# Antibody substitutions at the CsdE interface

The target is sulfur acceptor protein CsdE: MPAALDELVEELRDADRQERIELLIDLANDLPPLPDRLSHHKDEAHRVPECQSPVFLFLEREGPKVRIFAEVPPEAPTVRGFVCLLVQGLDGATAAEILDVPNDLIQRTGMAELLGMQRASGLAGVLRRLKLMVARAESDDPASN

The starting antibody Fv, numbered sequentially along each chain: VH: QVQLQESGPGLVKPSETLSLTCTVSGFSVSDADWHWVRQAPGKGLEWLGVILVIGYPIYNTPFTSRLTISVDTSKNQFSLKLSSVTAADTAVYYCARIYDGGFAHWGQGTLVTVSS VL: EIVLTQSPDFQSVTPKEKVTITCRASQSVEKYLHWYQQKPDQSPKLLIKHASQSVSGIPSRFSGSGSGTDFTLTINSLEAEDAATYYCQQAQKLPFTFGQGTKLEIK

Folding the sequences together gives this model.
Amino acid sequence: MPAALDELVEELRDADRQERIELLIDLANDLPPLPDRLSHHKDEAHRVPECQSPVFLFLEREGPKVRIFAEVPPEAPTVRGFVCLLVQGLDGATAAEILDVPNDLIQRTGMAELLGMQRASGLAGVLRRLKLMVARAESDDPASN
Amino acid sequence: QVQLQESGPGLVKPSETLSLTCTVSGFSVSDADWHWVRQAPGKGLEWLGVILVIGYPIYNTPFTSRLTISVDTSKNQFSLKLSSVTAADTAVYYCARIYDGGFAHWGQGTLVTVSS
Amino acid sequence: EIVLTQSPDFQSVTPKEKVTITCRASQSVEKYLHWYQQKPDQSPKLLIKHASQSVSGIPSRFSGSGSGTDFTLTINSLEAEDAATYYCQQAQKLPFTFGQGTKLEIK
Repeated sequence: MPAALDELVEELRDADRQERIELLIDLANDLPPLPDRLSHHKDEAHRVPECQSPVFLFLEREGPKVRIFAEVPPEAPTVRGFVCLLVQGLDGATAAEILDVPNDLIQRTGMAELLGMQRASGLAGVLRRLKLMVARAESDDPASN
Repeated sequence: QVQLQESGPGLVKPSETLSLTCTVSGFSVSDADWHWVRQAPGKGLEWLGVILVIGYPIYNTPFTSRLTISVDTSKNQFSLKLSSVTAADTAVYYCARIYDGGFAHWGQGTLVTVSS
Repeated sequence: EIVLTQSPDFQSVTPKEKVTITCRASQSVEKYLHWYQQKPDQSPKLLIKHASQSVSGIPSRFSGSGSGTDFTLTINSLEAEDAATYYCQQAQKLPFTFGQGTKLEIK
């Protein structure tokens, strides 16, 4: 797991319930806006269908590194906080590092204790979607074939 | 289909606590954020607050000392309590839910009159 | 708090005409602005989300445009049932706020 993500996970895990909530809201407020070049490409291919809110994810390669961009409506702060956790923790990581992230990440942060079962499953789906997008991008690279 | 229905007393005396319940049907109260909005007679809409799915309430600034929003998962309900009411709190109170952007689901609204 | 100012407060209009209602925010709300219709004794009804996105079940004569601080709701070819009060609402920042409303009446 990339060091940046590991540090965020540890901070959330070690926090008490109130601190964990506050950290999540702070993360929601820190999500950068999409670059203008991507704002015109918000379509079904970039939408995360596991979320009821319109969450969009974009990947770009920068050498061996993967750049991650997202848009989440401010009116959905819980989803926005989790997406910001992923962006801050994984932006600039290699494809291999991203694919190695545990699928039970939401449990490791202690966030699952704050959520109902369907919401926790939806957020886990965001990570699963991100990993699928990374895996597909690696598969389509002509140098890999 | 998600349905929201407000219930509670229509008349509350000044200085007392206004207490309303929103009953949620067709959806689990544990799986969304839940909002309260009010409208004084002849006036516009005023957002009161939300309880997030993580159990965190956020209240509009004028109400932070008087407003409590809470969830009862056993009854699939969420509720509003507004303490120390005055005539200025007379309004139609709506429960509401955001779906895919904007308040797509509203209760029918319930008029609460604050009068001696 | 983000203040939303609608214009006009009131408008009397003829059926089949094009109607525009404006909403100005005191600071940028990007595209996180919604429009609602409210008829007497009814709950508000979502018409347009995120400045310009259509809502299922809403007639195509309703459209929205704008971003940042300046927004417009357009009703192309007004119908009699469109007589109502219209509100904009920003969702960029808590607390959410509504415009003061625009009442449309049919001549």

All structures and effects described here come from computation, not from experiment.

## The heavy-chain loops

Q: How does the starting design respond to aspartate in place of heavy-chain Ala32?

A: The variant is a better predicted binder and becomes the reference, the design on which further substitutions are made. Alanine only grazes target Arg119. Aspartate forms a salt bridge with it and a hydrogen bond to target Gln52, which probably explains the gain.

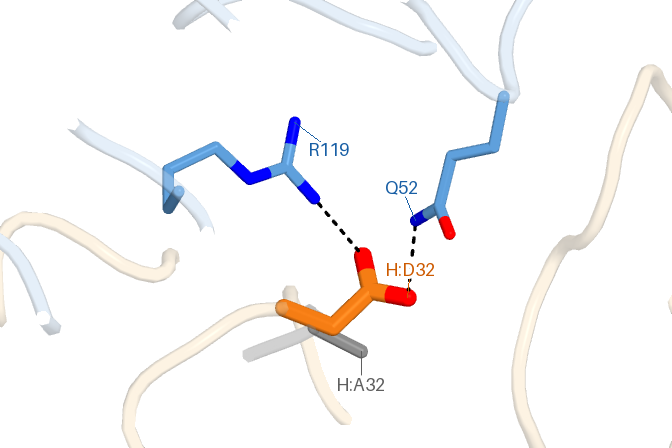
Aspartate (orange) in place of heavy-chain Ala32 (gray), with target Gln52 and Arg119 (blue). Throughout, dashed lines are the polar contacts of just the one model drawn; the description keeps to bonds found in a majority of the models.

Q: What follows from lysine in place of heavy-chain Ile98, together with tyrosine in place of heavy-chain Gly102?

A: Predicted affinity is far lower, and the reference stands. Ile98 rests against target Glu75, to which the Gly102 backbone hydrogen-bonds. The variant cannot be placed reliably on the target, so its contacts are unknown. Crowding near Glu75 is plausible, but neither substitution can be singled out.

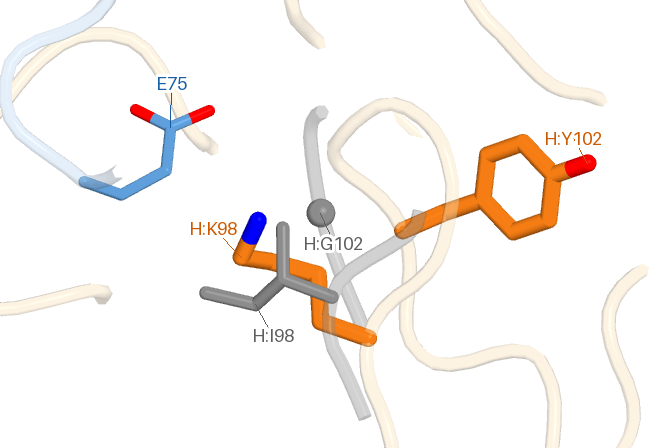
Lysine and tyrosine in place of heavy-chain Ile98 and Gly102, with target Glu75.

Q: How does glutamate in place of heavy-chain Ile54 fare?

A: It is strongly disfavored by the calculation. Isoleucine lies in a largely nonpolar patch formed by target Leu24, Ile25, Thr78 and Leu114. No dependable bound model emerges for the variant, but burying a charge there would probably be costly.

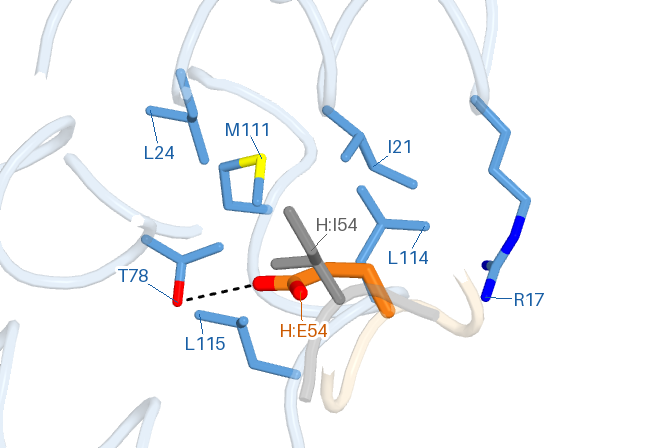
Glutamate in place of heavy-chain Ile54, with target residues including Ile21, Leu24, Thr78 and Leu114.

## The target's prolines and the helix around Ile21

Q: What is the effect of histidine in place of light-chain Tyr32?

A: This variant scores far below the reference. The tyrosine lies against target Pro73 and Pro74, a common pairing of aromatic and proline rings. The smaller, more polar histidine may cover them less well, though its modelled complex is too uncertain to show this.

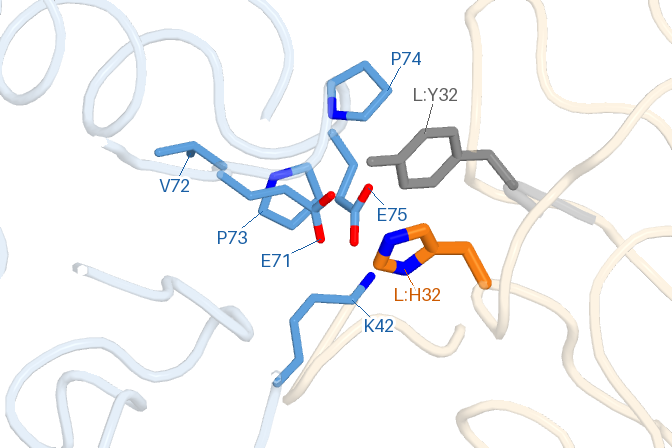
Histidine in place of light-chain Tyr32, with target Lys42 and Glu71 through Glu75.

Q: What happens with lysine in place of heavy-chain Tyr56?

A: Predicted affinity is higher, and this variant becomes the reference. Like tyrosine, lysine leans on target Ile21 and Ile25, but it adds a salt bridge to target Glu22. Its hydrocarbon stem and charged tip appear to suit a nonpolar patch with an acidic edge.

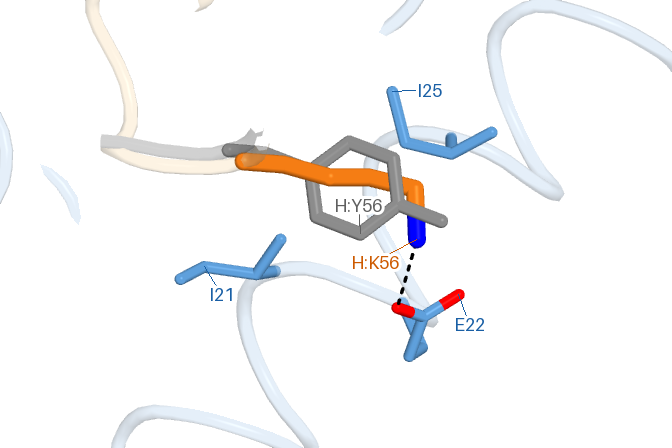
Lysine in place of heavy-chain Tyr56, with target Ile21, Glu22 and Ile25.

Q: How does a variant with histidine in place of heavy-chain Leu52 and tyrosine in place of heavy-chain Arg97 compare?

A: It is a much poorer predicted binder. In the reference, Leu52 sits against target Pro77 and Arg97 hydrogen-bonds to target Gln52. Either interaction may be disrupted, but the paired change yields no trustworthy structure to check.

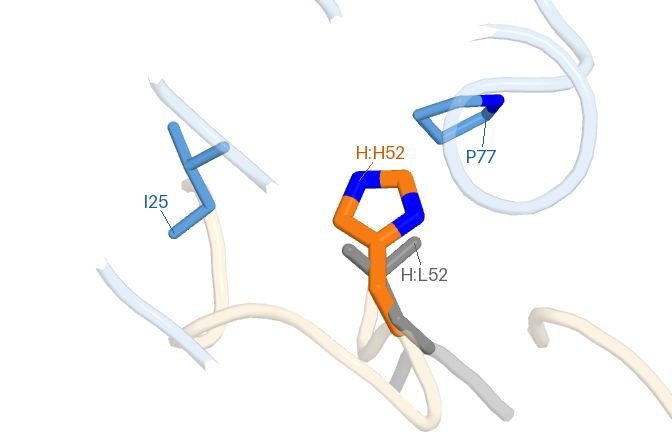
Histidine in place of heavy-chain Leu52, with target Ile25 and Pro77.

## Around target Gly116 and Glu75

Q: What comes of arginine in place of heavy-chain Ser30, with serine in place of heavy-chain Gly101?

A: The predicted effect is positive, and both substitutions join the reference. Ser30 makes a backbone-to-backbone hydrogen bond with target Gly116. Arginine lies along target Leu115 and Gly116 and hydrogen-bonds to the backbone of target Leu114 and Leu115. Gly101 only skims target Glu75, and serine there merely brushes target Pro54 and Glu75. The long reach of arginine may help, but neither substitution is tested alone.

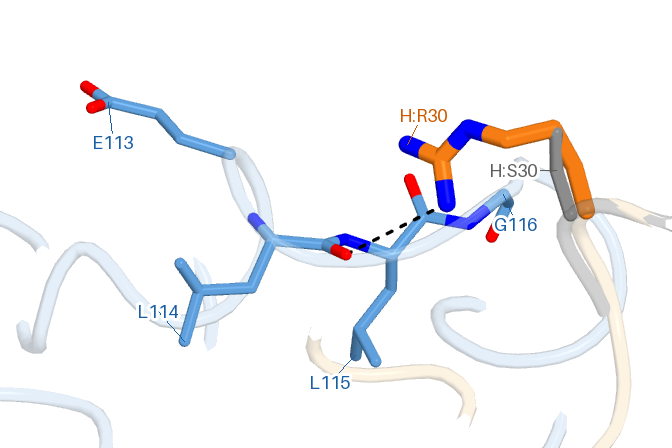
Arginine in place of heavy-chain Ser30, with target Glu113 through Gly116.

Q: What about glutamine in place of heavy-chain Asp100, with lysine in place of heavy-chain Gly102?

A: The pair scores far below the reference. In this comparison Asp100 makes only glancing contact with the target, including Arg47, and glutamine just skims target Gln52 and Pro54. Lysine loses the Gly102 backbone hydrogen bond to target Glu75 and finds no lasting partner. Heavy-chain Ser101 gains a hydrogen bond to that glutamate, but light-chain His34 loses its own, and light-chain Tyr32 and His50 lose contact with target Pro73. This suggests a disturbed fit around Glu75.

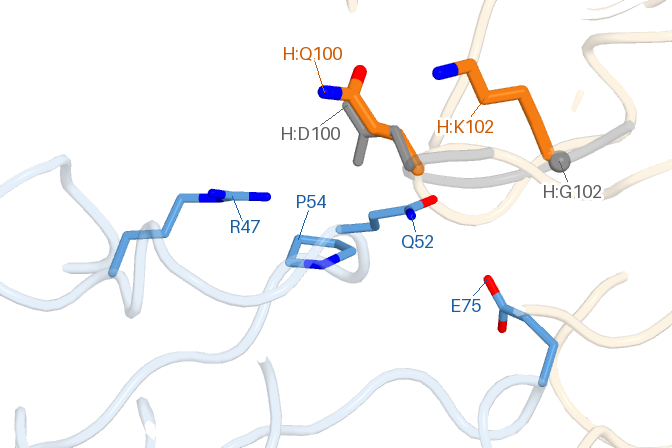
Glutamine and lysine in place of heavy-chain Asp100 and Gly102, with target Arg47, Gln52, Pro54 and Glu75.

Q: How does the calculation treat threonine in place of heavy-chain Val53, combined with arginine in place of heavy-chain Ile98?

A: The combination is strongly disfavored. Threonine keeps valine's contacts with target Thr78 and Arg119 but loses target Leu115. Arginine, like isoleucine, rests on target Glu75, and it adds contact with target Ala76 and hydrogen bonds to target Ser53 and the Glu75 backbone. These contacts do not readily explain so large a drop, although burying more polar groups may carry a cost.

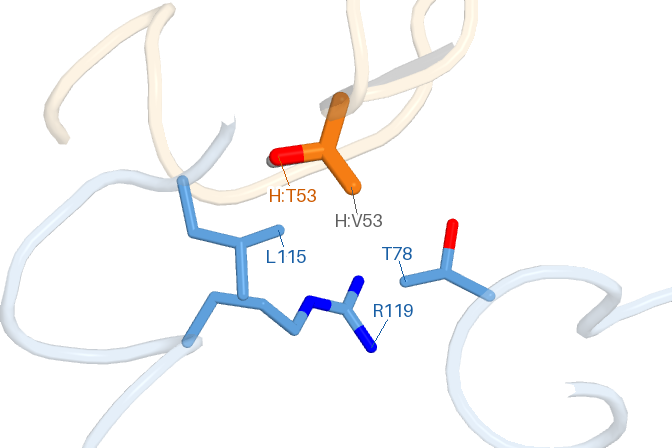
Threonine in place of heavy-chain Val53, with target Thr78, Leu115 and Arg119.

Q: What results from leucine in place of heavy-chain Asp31 and histidine in place of light-chain Lys31?

A: Predicted affinity is much lower. Leucine still touches target Gln118 and bonds through its own backbone to target Arg119. It loses aspartate's hydrogen bonds to the backbone of those residues, along with contact with target Gly116. On the light chain, histidine trades a salt bridge with target Glu71 and a like-charge approach to target Lys42 for hydrogen bonds to both. The lost polar interactions on either chain could be responsible.

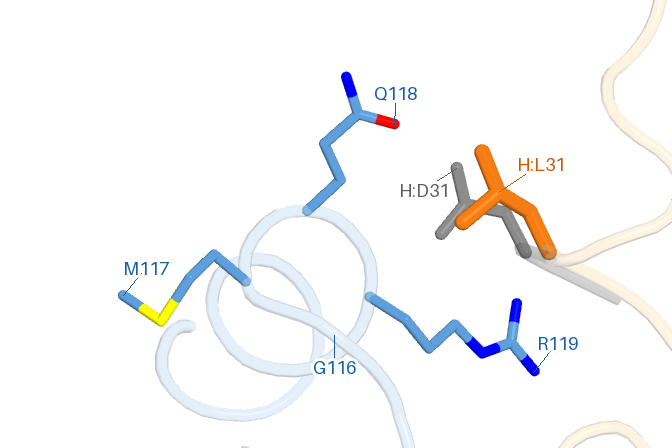
Leucine in place of heavy-chain Asp31, with target Gly116 through Arg119.

## Light-chain CDR3 and heavy-chain CDR1 and CDR2

Q: Where does a variant with threonine in place of heavy-chain Pro57 and glutamine in place of light-chain Lys93 stand?

A: It scores about level with the reference, which is kept. Neither position engages the target consistently before or after, which probably explains the tolerance.

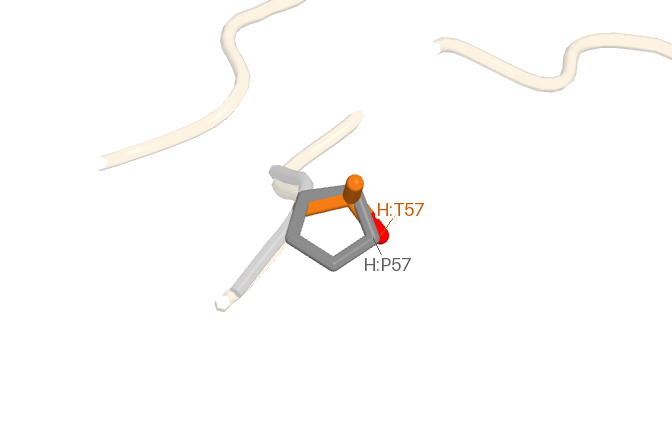
Threonine in place of heavy-chain Pro57, with no target residue near enough to draw.

Q: What does asparagine in place of light-chain Ala91 do?

A: The predicted effect is strongly negative. Both residues sit against target Glu75, but with asparagine the heavy-chain Gly102 backbone loses its hydrogen bond to that glutamate. Farther away, heavy-chain Arg30 shifts its hydrogen bond from the backbone of target Leu114 to that of Glu113 and no longer lies along target Leu115. The larger side chain may crowd Glu75 and nudge the whole antibody.

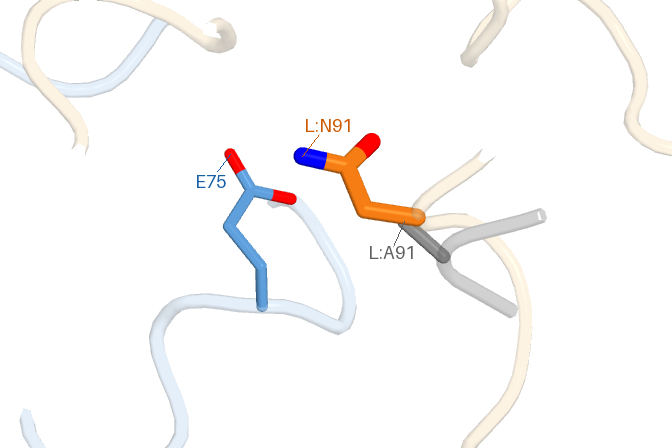
Asparagine in place of light-chain Ala91, with target Glu75.

Q: How do isoleucine in place of light-chain Gln92 and phenylalanine in place of light-chain Leu94 fare together?

A: The variant is favored by the calculation and becomes the reference. Position 92 only brushes target Pro74 with either side chain. Leu94 has no persistent contact, whereas phenylalanine settles against target Pro77. This ring-to-ring contact is a plausible contributor, though the two substitutions are not separated.

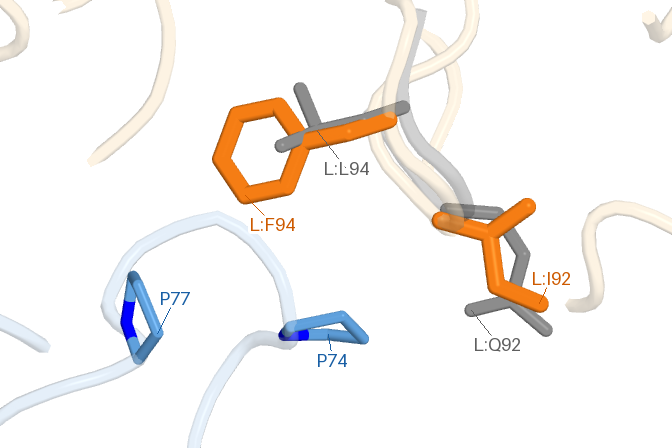
Isoleucine and phenylalanine in place of light-chain Gln92 and Leu94, with target Pro74 and Pro77.

Q: What is the outcome of glutamine in place of heavy-chain Asp31, with arginine in place of heavy-chain Ile54?

A: This is a far poorer predicted binder, so the reference stays. Asp31 hydrogen-bonds to the backbone of target Met117, Gln118 and Arg119, while glutamine retains only the Gln118 bond. Arginine keeps contact with target Leu114 but gives up target Ile21, Leu24, Ile25 and Thr78. It gains hydrogen bonds with target Arg17 and Glu113, yet brings its positive charge close to that of Arg17. Heavy-chain Arg30 also loses its bonds to target Leu114 and Leu115. Either substitution could account for the drop.

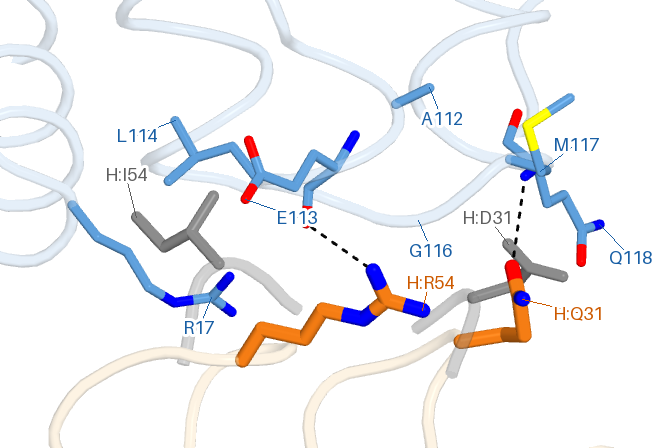
Glutamine and arginine in place of heavy-chain Asp31 and Ile54, with target residues including Arg17, Glu113, Leu114 and Gln118.

## The whole interface

The best design overall carries heavy-chain Arg30, Asp32, Lys56 and Ser101 with light-chain Ile92 and Phe94. It is a far better predicted binder than the start, and its interface is modelled with confidence.

Its sequence is: VH: QVQLQESGPGLVKPSETLSLTCTVSGFSVRDDDWHWVRQAPGKGLEWLGVILVIGKPIYNTPFTSRLTISVDTSKNQFSLKLSSVTAADTAVYYCARIYDSGFAHWGQGTLVTVSS VL: EIVLTQSPDFQSVTPKEKVTITCRASQSVEKYLHWYQQKPDQSPKLLIKHASQSVSGIPSRFSGSGSGTDFTLTINSLEAEDAATYYCQQAIKFPFTFGQGTKLEIK

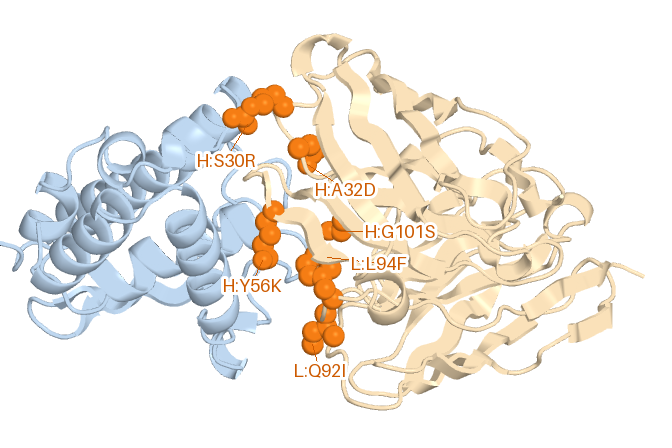
The final complex, with the target pale blue, the binder pale orange and side chains that differ from the start as orange spheres.

For CsdE, the predictions favor aspartates at heavy-chain positions 31 and 32, facing the target's backbone around Gln118 and its Arg119 side chain. Heavy-chain Arg30, favored together with Ser101, extends this polar network. Nonpolar side chains at heavy-chain positions 52 to 54 cover target Pro77 and the adjoining hydrophobic patch, while heavy-chain Lys56 reaches target Glu22 at its edge. Aromatic rings, as in light-chain Tyr32 and Phe94, appear to suit the target's prolines.

Around target Glu75, the predictions favor keeping light-chain Ala91 and heavy-chain Gly102 small and heavy-chain Ile98 nonpolar. Every variant with a positive side chain at heavy-chain position 98 or 102 scores far lower despite the nearby acid, although each also carries another substitution. The clearest things to avoid, each tested alone, are glutamate at heavy-chain position 54, histidine at light-chain position 32 and asparagine at light-chain position 91.